# Shaping an antibody to the loops of a pentapeptide repeat protein

An arginine, set in a loop between a leucine and an alanine, lies amid the charged site studied here. The target is a pentapeptide repeat-containing protein from the Terrabacteria group, possibly a single domain of it, and the binder is an antibody Fv. All structures and outcomes come from a prediction model, so real binding may differ.

Target: MTKKLKDKDLRATDFRGAYLIAADMRNTDLRAVNFIGADLRDTDFSGANLSTSMYLTQMQINSAKGDVKTLLPSHIQRPSHWIN

Starting design: VH: EVQLQESGPSLVKPSQTLSLTCSVTGDSINLFYWSWIRKFPGNKLEYMGYINNRGSTLYHPSLKSRISITRDTSKNQYYLQLNSVTTEDTATYYCARGSMFYWGQGTSVTVSS VL: DIVLTQSPATLSVTPGDSVSLSCRASQSISNYLHWYQQKSHESPRLLIKYASTLQSGIPSRFSGSGSGTDFTLSINSVETEDFGMYFCQQSKDLLLTFGGGTKLEIK

Numbering runs sequentially along each chain. Antibody residues carry VH or VL, and unmarked residues belong to the target. Each step is compared with the template, the best design so far.

## The loop from Lys8 to Asp14

What happens when VH N53H and VH S99E replace an asparagine that hydrogen-bonds to the Asp14 backbone and a serine that hydrogen-bonds to Asp9? The variant scores far below the template. The model cannot place it reliably. Glutamate may repel Asp9, though the histidine could also be responsible.

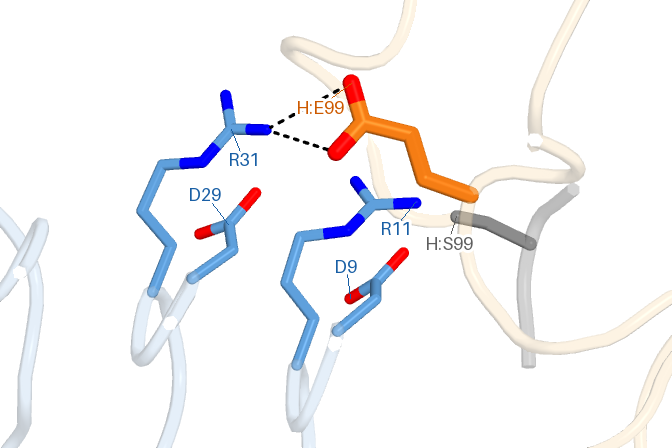
VH S99E near Asp9 and Arg11, with the old side chain gray, the new one orange and target residues blue. These views use one predicted model apiece and draw its polar contacts as dashes; the description keeps to bonds found in a majority of the models.

How do VH S99N, VL Y32N and VL L94D fare together? VH Ser99 bonds to Asp9, VL Tyr32 lies against Arg31 and bonds to Asn49, and VL Leu94 touches Ala32. The set is predicted to be strongly deleterious. No dependable pose emerges, but losing the ring beside Arg31 is one plausible cause.

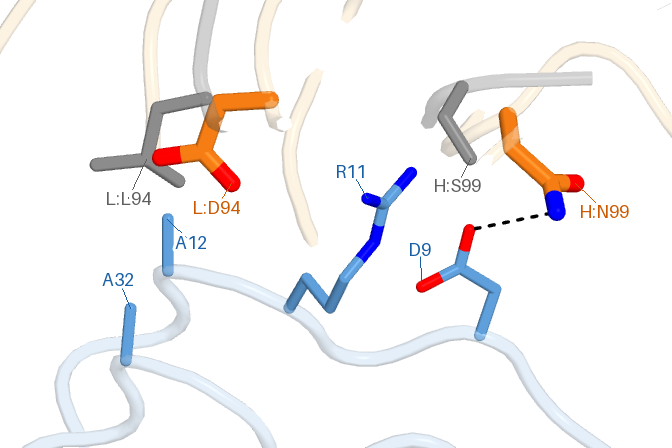
VH S99N and VL L94D with Asp9, Arg11, Ala12 and Ala32.

Suppose VL L94D, at the Ala32 contact, comes instead with VH F32L and VH Y33L, replacing rings that rest on Lys8 and Leu10, and on Arg11? The predicted effect is neutral. VH Leu32 keeps only Leu10, VH Leu33 meets Arg11 and Ala12, and VL Asp94 forms a salt bridge with Arg11. That bridge may offset lost packing.

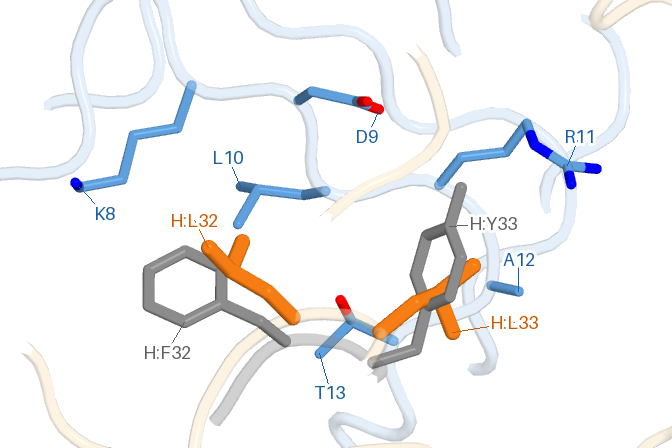
VH F32L and VH Y33L beside the stretch from Lys8 to Thr13.

What of VH F32N, VH N53K and VL L94N, which alter the contacts with Lys8 and Leu10, Asp14, and Ala32, respectively? By the model, this variant is much less likely to bind. Its position is uncertain. Asparagine probably covers Leu10 poorly, and lysine may not reproduce the short bond to the Asp14 backbone.

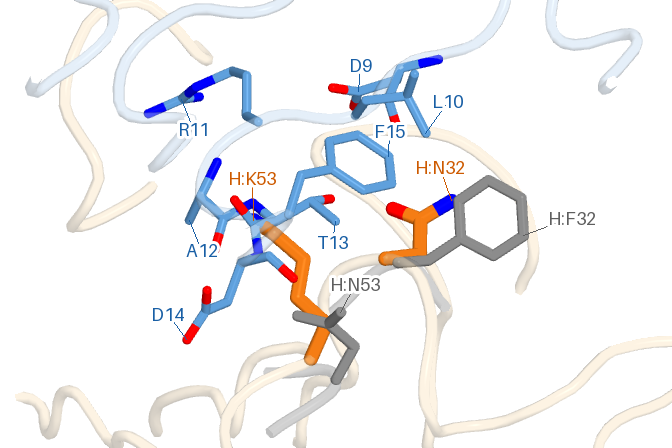
VH N53K and VH F32N near Asp9 to Phe15, with the variant laid onto the earlier design's pose.

## Around Arg11, Ala12 and Arg31

VH Tyr33 rests on Arg11, VL Lys92 bonds through its backbone to Arg31, and VL Leu96 grazes Arg11. What follows from VH Y33Q, VL K92W and VL L96Y? The result scores far below the template. With no trustworthy pose, crowding by the two new rings is only a guess.

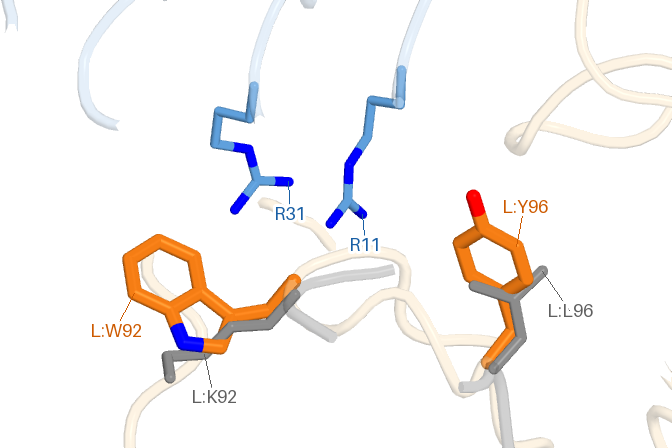
VL K92W and VL L96Y with Arg11 and Arg31.

The backbone of VL Ser91 bonds to both arginines, and that of VL Lys92 to Arg31. What do VL S91W and VL K92D do? Together they are predicted to be neutral. The tryptophan lies against Arg11 and Asp29, and the aspartate pairs with Arg31. Backbone bonds from VL position 91 to Arg31 and VL Asp93 to Arg11 disappear, perhaps cancelling the gains.

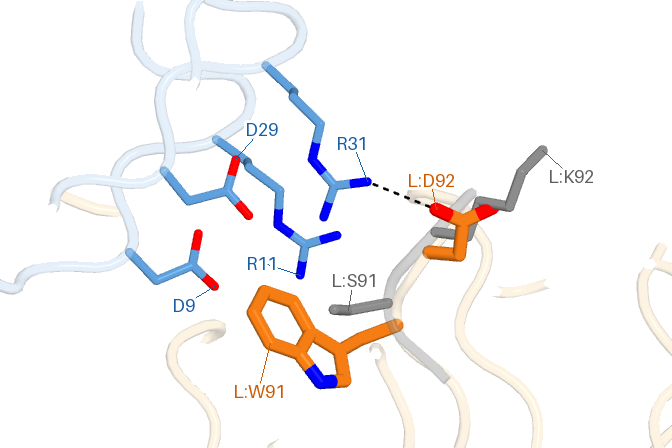
VL S91W and VL K92D among Asp9, Arg11, Asp29 and Arg31.

How does the design respond to VH N52K and VL Y32L, at the bond to the Ala12 backbone and the contacts with Arg31 and Asn49? The model finds it far less likely to bind. It has no settled pose. Leucine cannot donate the tyrosine's hydrogen bond, and lysine is probably too long to mimic asparagine.

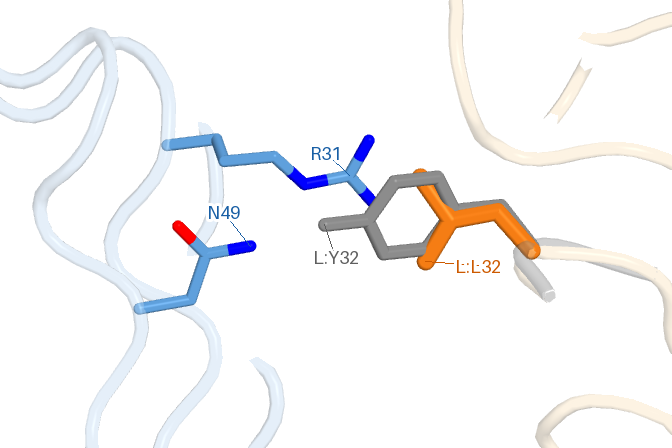
VL Y32L with Arg31 and Asn49, the variant laid onto the earlier design's pose.

VL Asp93 bonds to Arg11 through its backbone, so what does VL D93S change? The substitution is predicted to be deleterious. The pose becomes unreliable although serine has the same backbone, suggesting that the aspartate contributes negative charge or supports the loop's shape.

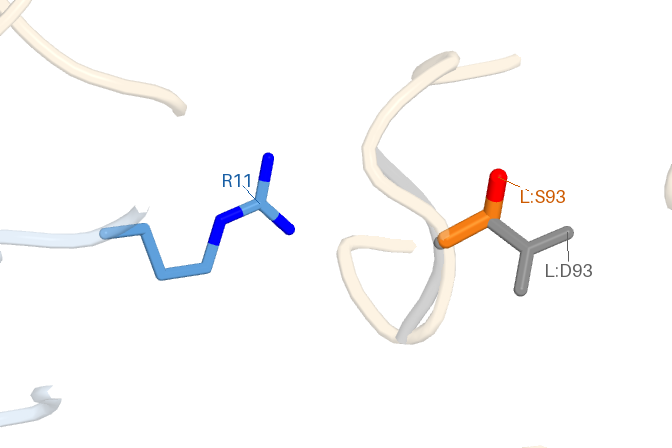
VL D93S beside Arg11.

And VH N52L, which swaps the amide bonded to the Ala12 backbone for a hydrocarbon of similar size? It scores far below the template, without a reliable pose. This step isolates the position. Since lysine here also accompanies a large drop, a short polar side chain seems to be needed.

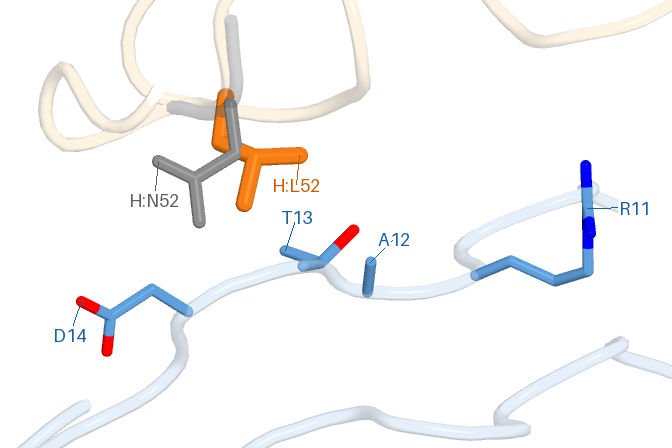
VH N52L near Arg11, Ala12, Thr13 and Asp14.

What does VL S91D do at the serine whose backbone bonds to Arg11 and Arg31? The variant is more likely to bind, by the model, and becomes the template. VL Asp91 keeps both bonds and adds salt bridges to both arginines. These apparently outweigh repulsion from nearby Asp29 and a lost bond between VL Lys92 and Arg31.

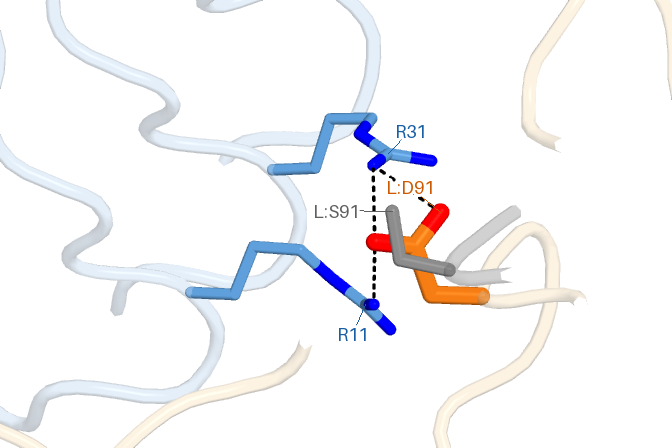
VL S91D with Arg11 and Arg31.

## VH CDR1 and the surrounding contacts

What if VH Y33R puts an arginine in place of the ring resting on Arg11? The score is level with the template's, and the substitution is not kept. Two positive charges now sit close together. New contacts, from VH Phe101 to Asp9 and the VL Lys92 backbone to Arg11, may compensate.

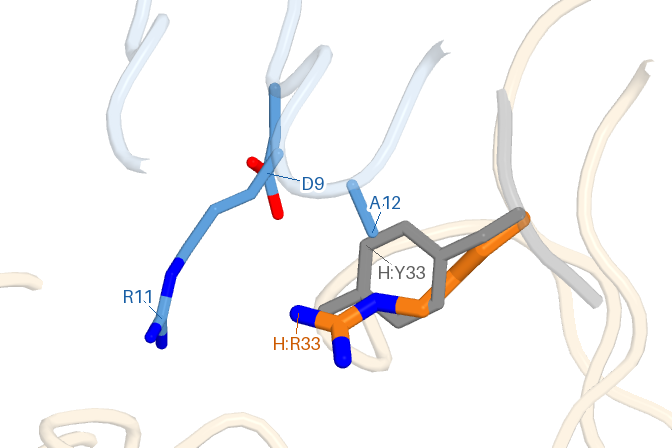
VH Y33R with Asp9, Arg11 and Ala12.

VH Phe32 lies against Lys8 and Leu10, while VH Phe101 has no consistent target contact in this template. How do VH F32Y and VH F101N fare? The pair is predicted to be beneficial, and both are carried forward. VH Tyr32 keeps the packing, extends it to Asp9, and hydrogen-bonds to Lys8 and, through its backbone, Thr13. VL Lys49 pairs with Asp9 as VH Ser99 loses its bonds there. VH Asn101 makes no lasting contact, so the tyrosine is the likelier contributor, though neither is tested alone.

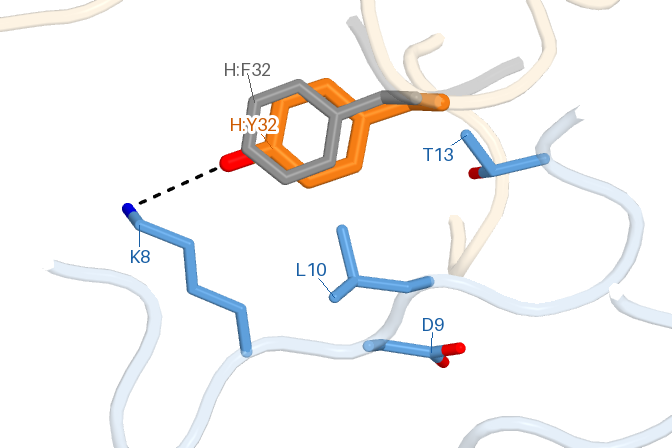
VH F32Y with Lys8, Asp9, Leu10 and Thr13.

What about VH Y50R and VL Y50K, replacing one tyrosine that brushes Ala12 and another that hydrogen-bonds to Asp29? This variant scores far below the template. Both new residues barely reach those partners, and VL Asp93 loses its bond to Arg11. Extra positive charge may be poorly placed near the target's arginines.

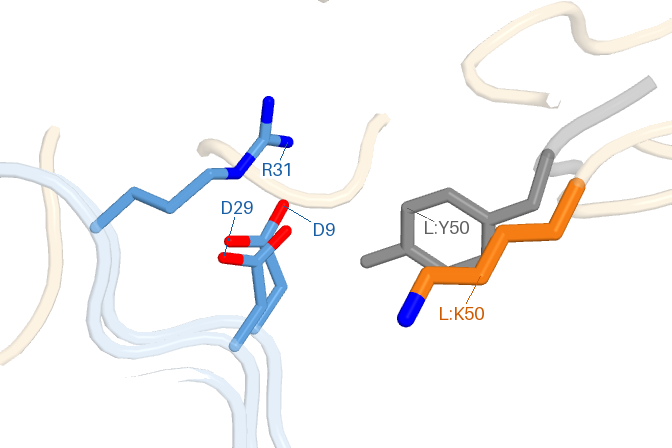
VL Y50K with Asp9, Asp29 and Arg31.

VH Tyr33 now both rests on Arg11 and hydrogen-bonds to it. What is the effect of VH Y33D? It is predicted to be deleterious. The aspartate only grazes Arg11 and Ala12, and VH Asn52 loses its bond to Ala12. Despite its complementary charge, aspartate seems too short for this position.

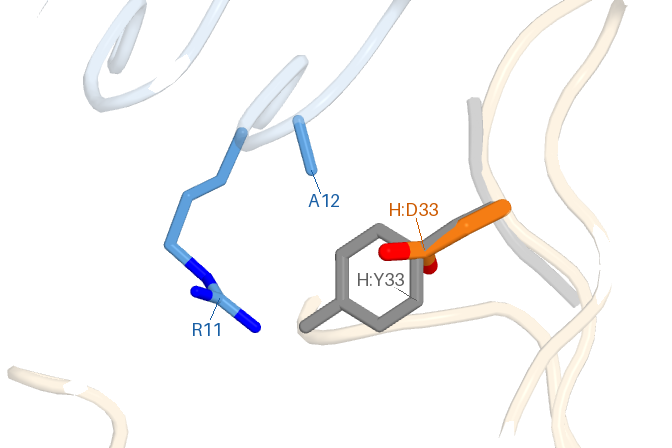
VH Y33D beside Arg11 and Ala12.

How much do VH L31I and VL L94I matter, when the first leucine sits on Leu10 and Phe15 and the second skims Arg11, Ala12 and Ala32? By the model, binding becomes much less likely. VH Ile31 loses steady contact, while VL Ile94 stays peripheral. Branching closer to the backbone probably keeps isoleucine from reaching the hydrophobic patch, although the two substitutions are not separated.

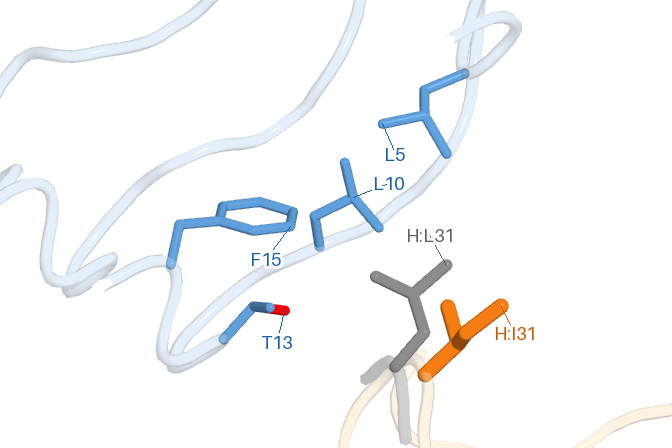
VH L31I with Leu5, Leu10, Thr13 and Phe15.

## Where VH and VL meet the target

What happens when VH Y33R, at the tyrosine holding Arg11, joins VL K92Y and VL L96D, at residues that only brush Arg31 and Arg11, respectively? The combination scores above the template and replaces it. VL Asp96 forms a salt bridge with Arg11. VH Arg33 pairs with Asp9 and, despite their like charges, lies against Arg11 and bonds to its backbone. VL Tyr92 stays marginal, and VH Tyr32 loses its bond to Lys8. Since VH Y33R alone is neutral on an earlier template, the new aspartate may help accommodate it, but credit belongs to the set.

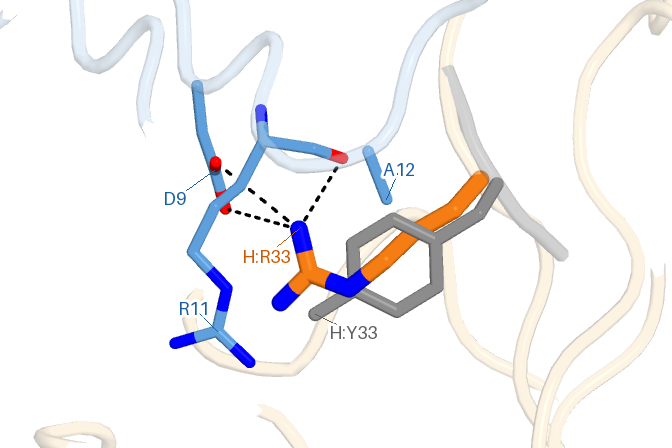
VH Y33R alongside Asp9, Arg11 and Ala12.

VH Tyr32 covers Lys8 and Leu10, VH Asn53 touches Thr13 and bonds to the Asp14 backbone, and the VL Leu94 backbone bonds to Arg11. What do VH Y32N, VH N53Y and VL L94Q bring? They are predicted to be strongly deleterious. VH Tyr53 takes up Leu5, Leu10 and Phe15, apparently displacing VH Leu31. VH Asn32 bonds to the Asp9 backbone but leaves Leu10, and VL Gln94 merely skims Ala12. The new contacts seem a poor trade for the old ones.

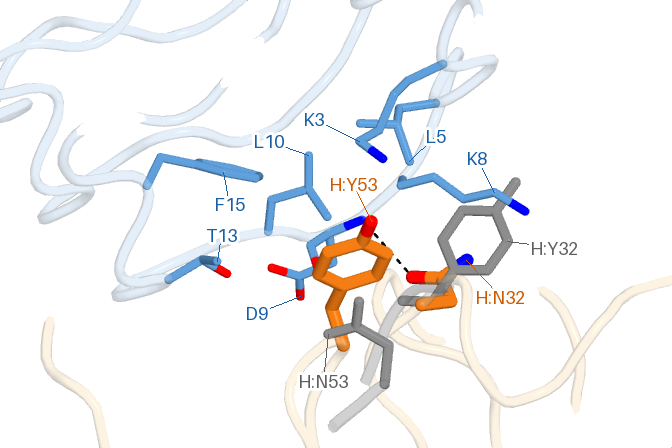
VH N53Y and VH Y32N near Leu5, Lys8, Asp9, Leu10 and Phe15, with the old binder laid onto the new pose.

How does the template respond to VH N53L and VL D91S, at the bond to the Asp14 backbone and the salt bridges to both arginines? The variant is far less likely to bind, by the model. VL Ser91 keeps only backbone bonds, VH Leu53 settles on Leu10 and Thr13, and the pose shifts, pulling VH Leu31 off Leu10 and Phe15. Reversing the beneficial VL S91D probably explains part of the drop.

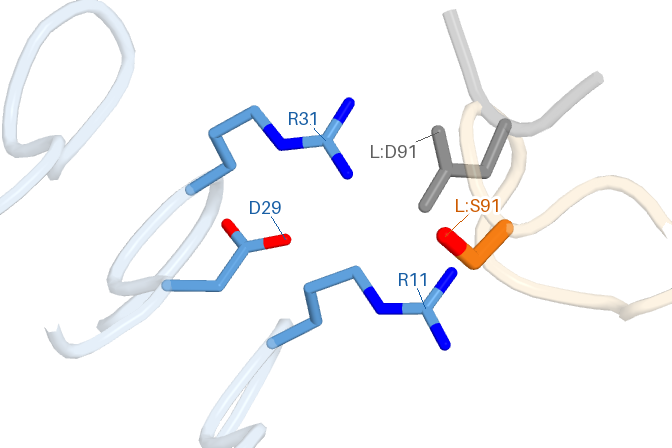
VL D91S with Arg11, Asp29 and Arg31.

## The whole interface

The best design carries VH F32Y, Y33R and F101N with VL S91D, K92Y and L96D. It scores far above the starting design, and its interface is confidently predicted.

Final design: VH: EVQLQESGPSLVKPSQTLSLTCSVTGDSINLYRWSWIRKFPGNKLEYMGYINNRGSTLYHPSLKSRISITRDTSKNQYYLQLNSVTTEDTATYYCARGSMNYWGQGTSVTVSS VL: DIVLTQSPATLSVTPGDSVSLSCRASQSISNYLHWYQQKSHESPRLLIKYASTLQSGIPSRFSGSGSGTDFTLSINSVETEDFGMYFCQQDYDLLDTFGGGTKLEIK

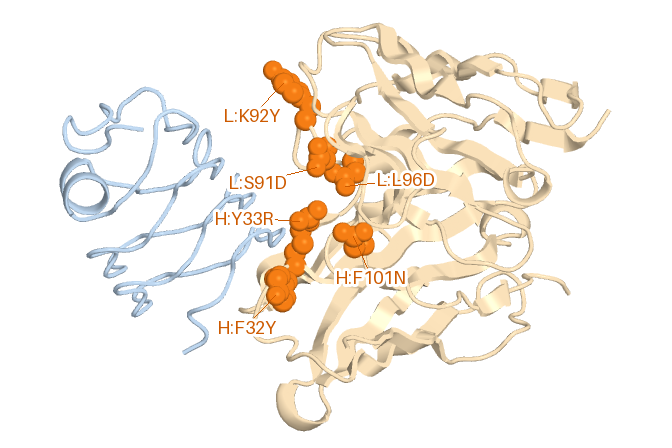
The final complex, with the target pale blue, the binder pale orange and side chains that differ from the start as orange spheres.

The predictions favor negative charge within reach of Arg11 and Arg31. The clearest case is aspartate at VL 91, supported by VL Asp93 and, as part of a set, VL Asp96. VH 33 suits a side chain long enough to lie along Arg11, such as tyrosine or, in the final combination, an arginine that also reaches Asp9.

Elsewhere, they favor asparagines at VH 52 and 53 for the backbone of Ala12 and Asp14, with VH Leu31 and VH Tyr32 covering the patch around Leu10 and Phe15. VL Tyr32 and VL Tyr50 supply hydrogen bonds to Asn49 and Asp29, although they are only ever changed alongside other positions.

The model disfavors leucine at VH 52, aspartate at VH 33 and serine at VL 93. On the weaker evidence of combined substitutions, it also argues against replacing VH Leu31, VH Asn53 or VH Ser99, and against adding positive charge at position 50 of both chains.